# Shaping a nanobody against a Tardiphaga phasin

A leucine ringed by charged side chains marks a mostly helical site on our target, a phasin protein from Tardiphaga. The binder is a nanobody. All structures and binding changes here are computed, and none has been confirmed by measurement.

Target sequence: MFASTLVAMTEASLLGFEASRVVALRMQVFMLGGTAAWDEADLMVREKTKAFGRAFLDLAAGSSQSAVCADLRTIVKENYDRLSERH

Starting nanobody: DVQLVESGGGLVQPGGSLRLSCAASGRDFEYYNVGWFRQAPGKEREFVVAITFAGRTDDAVSLEGRFTISRDNAKNTVYLQINSLRPEDTAVYYCASTRPRPYPNLDDENYYDYWGQGTLVTVSS

The predicted pose of the binder on its target:
């Protein structure tokens, strides 16, 4: 109980921190507006809807909170990588 | 993290039609922008057509609208329909994909991270 709870709390904190970096990058895109802002908003809505739906179903199927959190962190990392790369 | 396999190439008569497929492995392909490029013998690779994750398309003006791209996210597959084939369309056709970055350059091959090995289309003279 204690070790698994500490791991789950740590992973949730890291997810929160990592997500805040993505929010900051998205705000830069939204502030500049245009097609890029529209596309980013569309992608964000599509991806969040699927990711939260998947997370809910995985928990209902018996996946651990740690495993679900790790999947969400992967998505957040992919967003950080693509948003921090400029062409 | 994404593997692409093109198929559907072959020998076709001038004026014919052909549909190429680009099948993807990996998750979340529905969020990727996908482009088709081609390379004729002795020439540089050139942009043909692309489709964004949202379904917006962009095609090379010189190809006169003969190339139509579509996607089927349930099958993780993007299609290239080639109509009114001409001998100059003879080339190896490549599928390419990437996660969308802000301000995409859909016609720039350096924009795309993942590439298939290509499928040969030959139009008889």
């Amino acid at each position: 109980m204690f070790a698994s709870t500490l791991v789950a709390m740590t992973e949730a904190s890291l997810l929160g921190f990592e997500a805040s970096r993505v929010v900051a990058l998205r705000m830069q895109v939204f502030m500049l507006g245009g097609t890029a802002a529209w596309d980013e908003a569309d992608l964000m809505v599509r991806e969040k809807t699927k990711a939260f739906g998947r997370a809910f179903l995985d928990l209902a199927a018996g996946s651990s909170q740690s495993a679900v959190c790790a999947d969400l962190r992967t998505i957040v990392k992919e967003n950080y990588d693509r948003l921090s790369e400029r062409h | 993290d994404v593997q692409l396999v093109e198929s559907g190439g072959g020998l076709v008569q001038p004026g014919g039609s052909l549909r190429l497929s680009c099948a993807a492995s990996g998750r979340d392909f529905e969020y990727y922008n996908v482009g088709w490029f081609r390379q004729a013998p002795g020439k540089e690779r050139e942009f043909v057509v692309a489709i964004t994750f949202a379904g917006r398309t962009d095609d090379a003006v010189s190809l006169e609208g003969r190339f139509t791209i579509s996607r089927d996210n349930a099958k993780n597959t993007v299609y290239l329909q080639i109509n009114s084939l001409r001998p100059e369309d003879t080339a190896v056709y490549y599928c390419a994909s990437t996660r969308p970055r802000p301000y995409p350059n859909l016609d720039d091959e350096n924009y795309y991270d993942y590439w298939g090995q290509g499928t040969l289309v030959t139009v008889s003279s």

Numbering runs sequentially along each chain, without an antibody scheme. Each step makes substitutions in the parent, the best binder so far.

## Step 1

We begin with F53->L, A54->G, Y103->V and N105->D. In CDR2, F53 covers the target's central L43 along with D39, D42 and R46, while A54 grazes the last two. In CDR3, Y103 rests on target A36, and N105 brushes target H87.

Scoring this set suggests poorer binding, so the parent stays. The variant cannot be placed reliably, and no single substitution can be blamed.

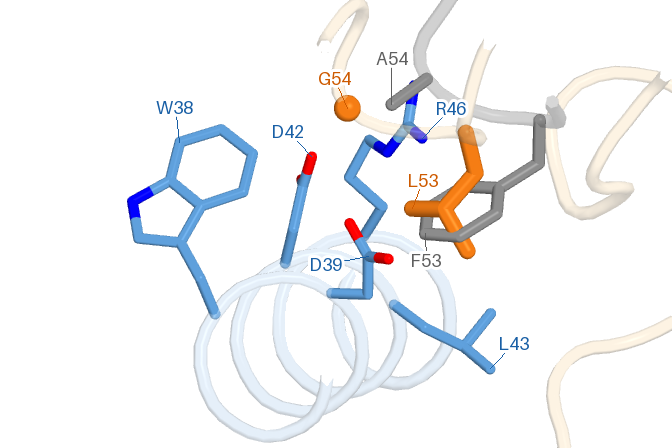
F53->L and A54->G near target D39, D42, L43 and R46, with old side chains gray, new ones orange and target residues blue. Only one of the repeated predictions is pictured each time, with dashes for its possible hydrogen bonds; the description keeps to bonds found in a majority of the models.

## Step 2

N33->S alters a CDR1 residue with no stable target contact.

It leaves the predicted hold looser and is dropped. Serine makes no steady contact either, but binder F53 loses target R46, and binder P100 loses target L43. Position 33 may influence the neighbouring loops.

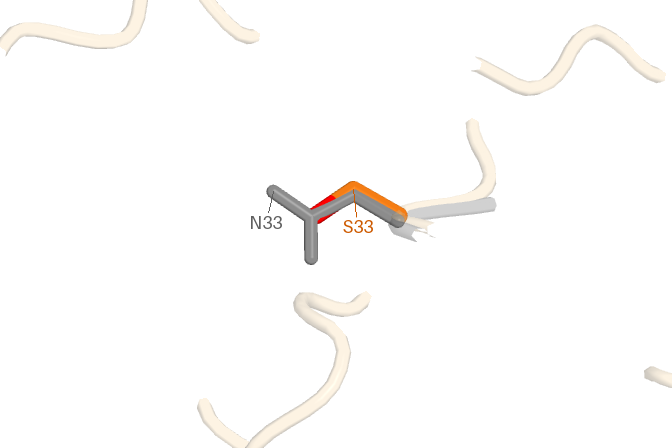
N33->S, with no target residue near enough to draw.

## Step 3

N105->L replaces the CDR3 asparagine that brushes target H87.

With leucine introduced, predicted affinity holds about steady, and we keep the parent. The new side chain finds no lasting partner, so its hydrophobic surface probably goes unused.

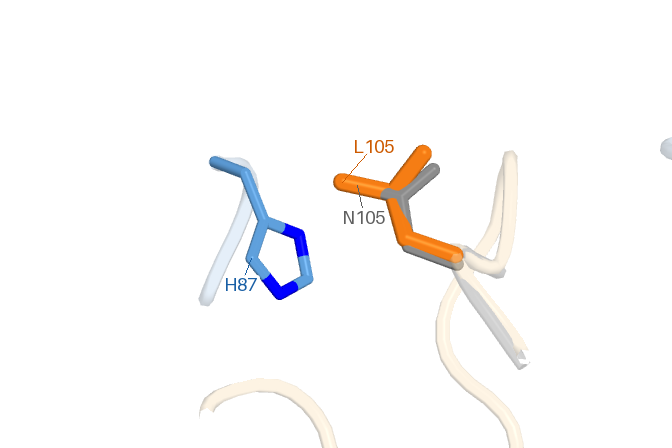
N105->L beside target H87.

## Step 4

Y31->W enlarges a CDR1 ring that lies against target L43, R46, E47 and K50 and hydrogen-bonds to the R46 backbone.

Predicted binding goes up, making this the new parent. Tryptophan gives up target R46, keeps the other partners and reaches I75. Spanning two hydrophobic side chains seems worth more than the lost hydrogen bond.

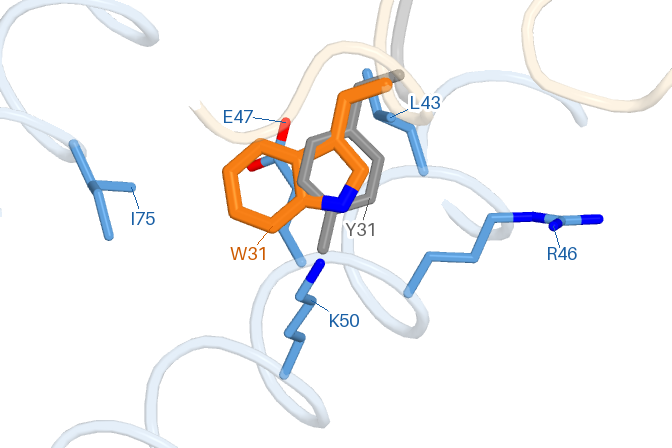
Y31->W among target L43, R46, E47, K50 and I75.

## Step 5

Consider R27->D, F53->P, R101->Y and Y103->M. In CDR1, R27 pairs with target D71 and lies against target R54. F53 covers the target's L43 patch, while in CDR3, R101 engages target E85 and H87, and Y103 meets target A36.

The set hurts predicted binding badly and is discarded. D27 loses contact, P53 covers less surface, Y101 packs without the salt bridge, and M103 shifts to target L32. Lost charge pairs may contribute, as may binder W31 slipping off target K50 and I75.

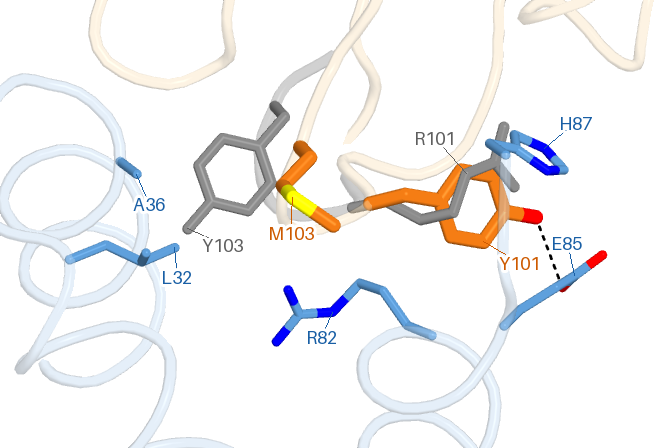
R101->Y and Y103->M with target L32, A36, R82, E85 and H87.

## Step 6

Y103->F removes the hydroxyl from the ring resting on target A36.

This variant is predicted to engage more strongly than the parent and replaces it. Phenylalanine keeps target A36 and adds L32, a nonpolar patch that plausibly prefers a ring without a polar tip.

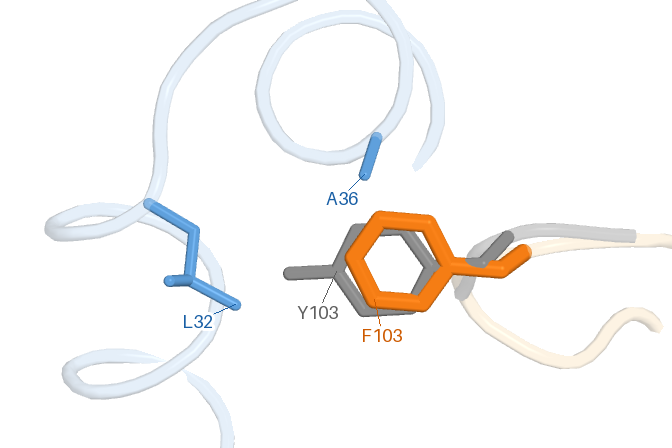
Y103->F beside target L32 and A36.

## Step 7

Next come D28->Y, R99->F, P100->K and P102->L. In CDR1, D28 pairs with target K50 and R54. In CDR3, R99 pairs with target E47 and E78, P100 meets target L43 and R82, and P102 sits on target V29 and L83.

Scoring suggests far poorer binding, so the parent stands. No dependable complex emerges, though removing salt bridges and loop-stiffening prolines together is a likely cause.

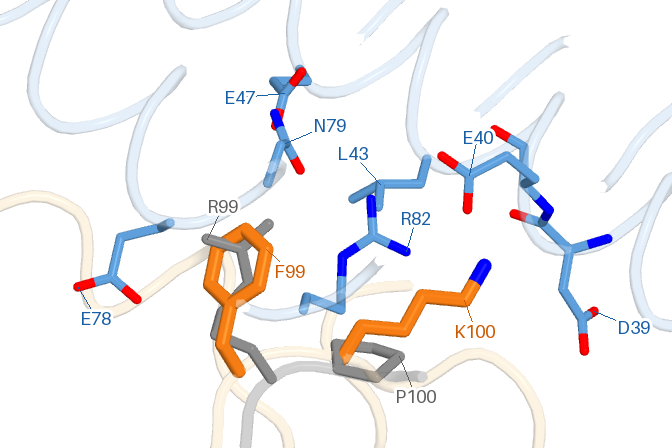
R99->F and P100->K near target L43, E47, E78 and R82.

## Step 8

N33->D in CDR1 accompanies P104->L, N105->P and L106->P in CDR3. None of the old residues touches the target consistently.

Together they leave the modelled hold tighter, and all are carried forward. Only L104 makes a steady contact, with target H87, while binder F103 leaves target A36 and gains V29 and R86. Relocating proline may reshape the loop, but the credit cannot be divided.

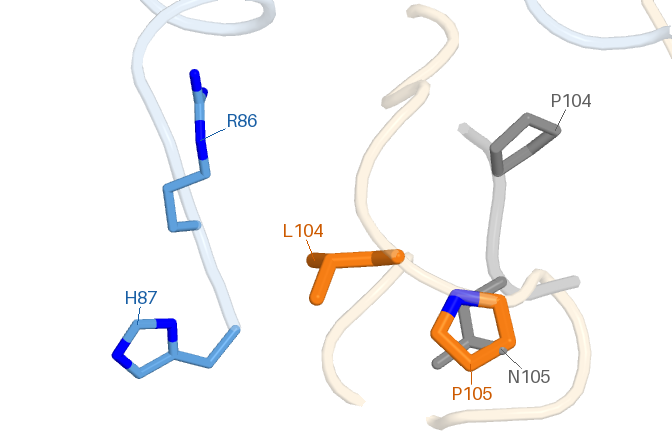
P104->L and N105->P near target R86 and H87, with the old binder overlaid on the new pose.

## Step 9

W31->Y restores the original residue where tryptophan touches target L43, E47, K50 and I75.

With tyrosine back, predicted affinity falls steeply, so W31 stays. The hydrogen bond to target R46 returns, but the ring loses K50 and I75, and binder R27 parts from target D71. As in step 4, the broader ring appears to fit better.

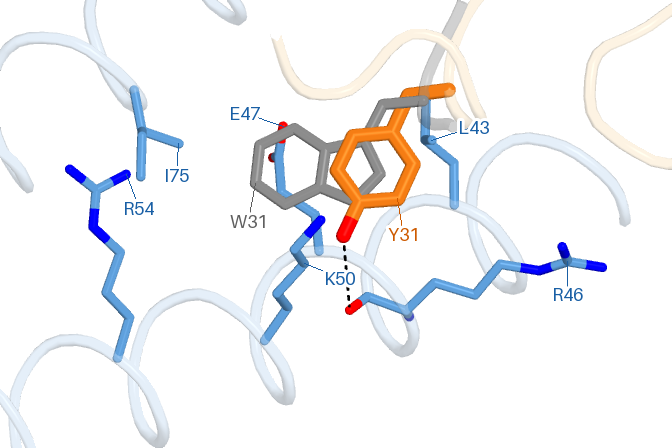
W31->Y among target L43, R46, E47, K50 and I75.

## Step 10

D28->S removes the charge that pairs with target K50 and R54.

Expected binding goes down sharply, and we keep D28. Serine holds no partner, and binder R27 swings from target D71 to E78. The aspartate probably anchors CDR1 to this basic patch.

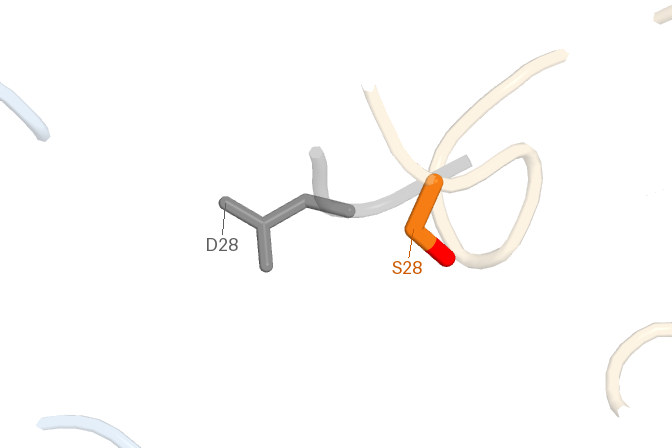
D28->S, with the old binder overlaid on the new pose and no target residue near enough to draw.

## Step 11

Take R27->S, P102->W, F103->R and L104->Y. R27 pairs with target D71, P102 meets target V29 and L83, F103 contacts target Q28, V29, L32 and R86, and L104 leans on target H87.

The combination greatly harms predicted binding and is dropped. Its placement is uncertain, but extra bulk and charge may suit the patch around target V29 poorly.

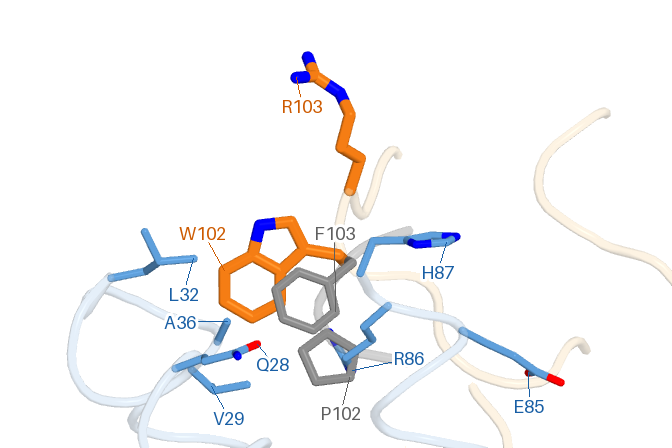
P102->W and F103->R near target Q28, V29, L32 and R86.

## Step 12

W31->Y now comes with D58->H, L104->P and E109->P. W31 spans target L43 and I75, and L104 touches target H87. D58 in CDR2 and E109 in CDR3 lack steady contacts.

The variant is predicted to engage far less strongly than the parent, which remains. No trustworthy structure results. Tyrosine was already costly in step 9, so we learn little about the other substitutions.

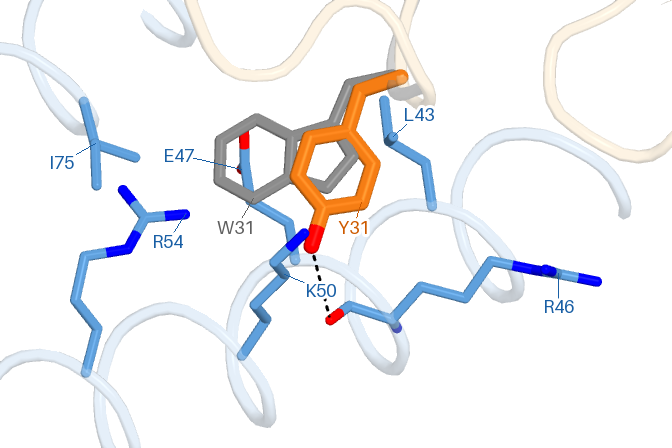
W31->Y beside target L43, R46, E47, K50 and I75.

## Step 13

Here we make R27->W, F53->W, R56->N and R99->I. F53 covers the target's L43 patch. The arginines all form salt bridges: R27 with target D71, R56 in CDR2 with target D39, and R99 with target E47 and E78.

Scoring suggests much poorer binding, and the set is rejected. The model finds no convincing arrangement, perhaps because those target acids lose their partners.

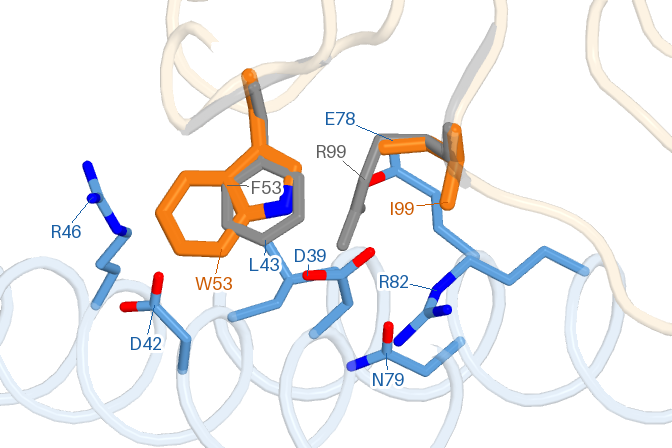
F53->W and R99->I overlaid on the parent's pose, near target D39, L43, R46, E78 and R82.

## Step 14

R27->Q, F53->M, A54->I and R99->K come together. The arginines pair with target D71, E47 and E78, F53 lies over target L43, and A54 skims target D42 and R46.

They leave the computed hold far looser and are not kept. Without a reliable complex, contacts cannot explain the loss. Lysine preserves the charge at 99, but we cannot tell whether it would be tolerated alone.

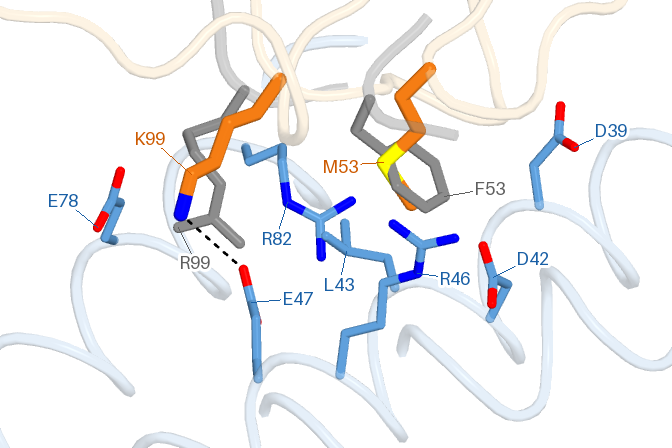
R99->K and F53->M near target D42, L43, R46, E47 and E78.

## Step 15

We combine D28->S, F53->L, F103->V and P106->L. D28 pairs with target K50 and R54, the two rings cover the target's L43 and V29 patches, and P106 has no regular partner.

With these introduced, predicted affinity drops heavily, and the parent stays. The binding geometry is unresolved. Losing D28 could suffice, given step 10, though smaller side chains may also weaken packing.

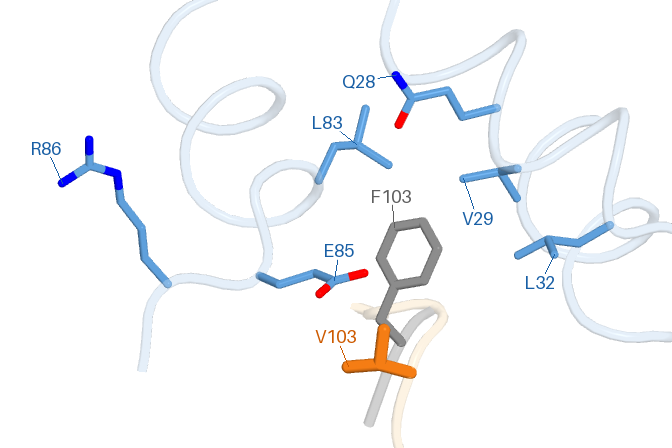
F103->V near target Q28, V29, L32 and R86.

## Step 16

F53->H alters the ring lying against target D39, D42, L43 and R46.

Modelled binding goes far down, so F53 remains. Histidine still meets target D39 and L43 and hydrogen-bonds to R46 and the D39 backbone, but stops packing against D42 and R46. Polar bonds apparently cannot replace that coverage, even amid charged residues.

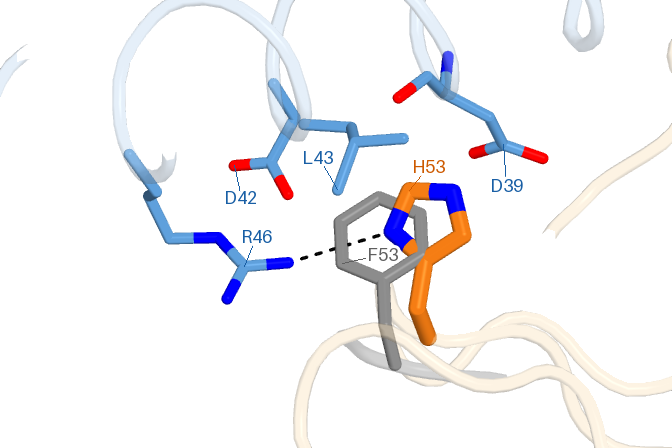
F53->H among target D39, D42, L43 and R46.

## Step 17

Consider F103->W, which enlarges the ring touching target Q28, V29, L32 and R86.

It severely hurts predicted binding and is set aside. Tryptophan keeps those partners and adds a hydrogen bond to the target's L83 backbone, so local contacts do not explain the loss. Elsewhere, binder R27 loses target D71, and binder D28 loses target R54. The larger ring may shift the whole nanobody.

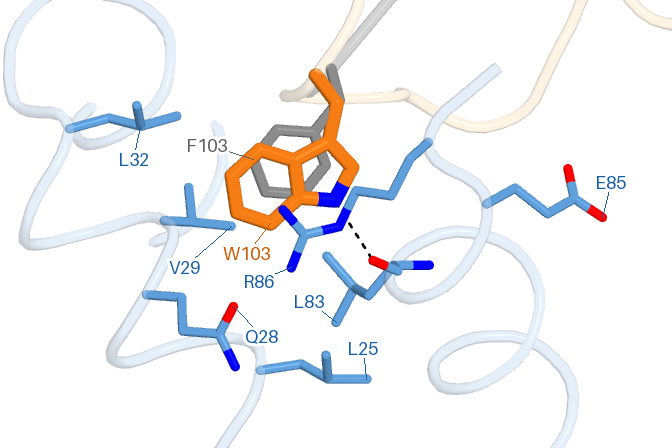
F103->W among target Q28, V29, L32, L83 and R86.

## What this target wants

The best design comes from step 8 and is predicted to bind far better than the start, with a confidently modelled interface. It carries Y31->W, N33->D, Y103->F, P104->L, N105->P and L106->P.

Final nanobody: DVQLVESGGGLVQPGGSLRLSCAASGRDFEWYDVGWFRQAPGKEREFVVAITFAGRTDDAVSLEGRFTISRDNAKNTVYLQINSLRPEDTAVYYCASTRPRPFLPPDDENYYDYWGQGTLVTVSS

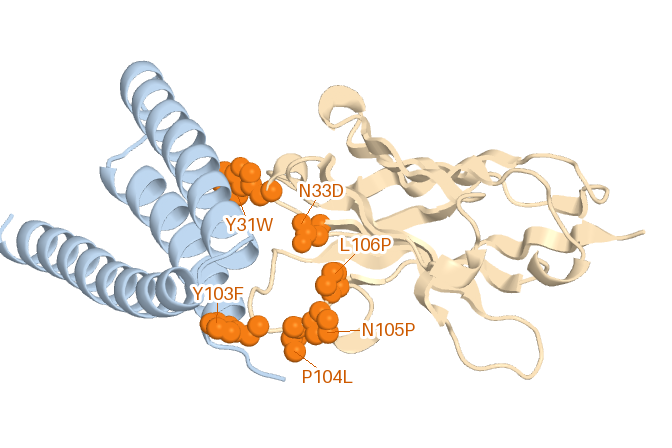
The final complex, with the target pale blue, the binder pale orange and side chains differing from the start as orange spheres.

The predictions favor rings matched to their patches: tryptophan at binder position 31 spanning target L43 and I75, phenylalanine at 53 over target L43 and its charged neighbours, and phenylalanine at 103 against target V29 and L32. They also favor aspartate at 28, facing target K50 and R54, and the binder's D33, L104, P105 and P106 as a group.

Binder R27, R56, R99 and R101 pair with target acids, while P100 and P102 supply nonpolar packing. These seem worth keeping, although none was changed alone. The predictions argue against tyrosine at 31, histidine at 53, tryptophan at 103 and serine at 28. An extra hydrogen bond appears to be a poor trade here when it costs packing or the CDR1 salt bridges.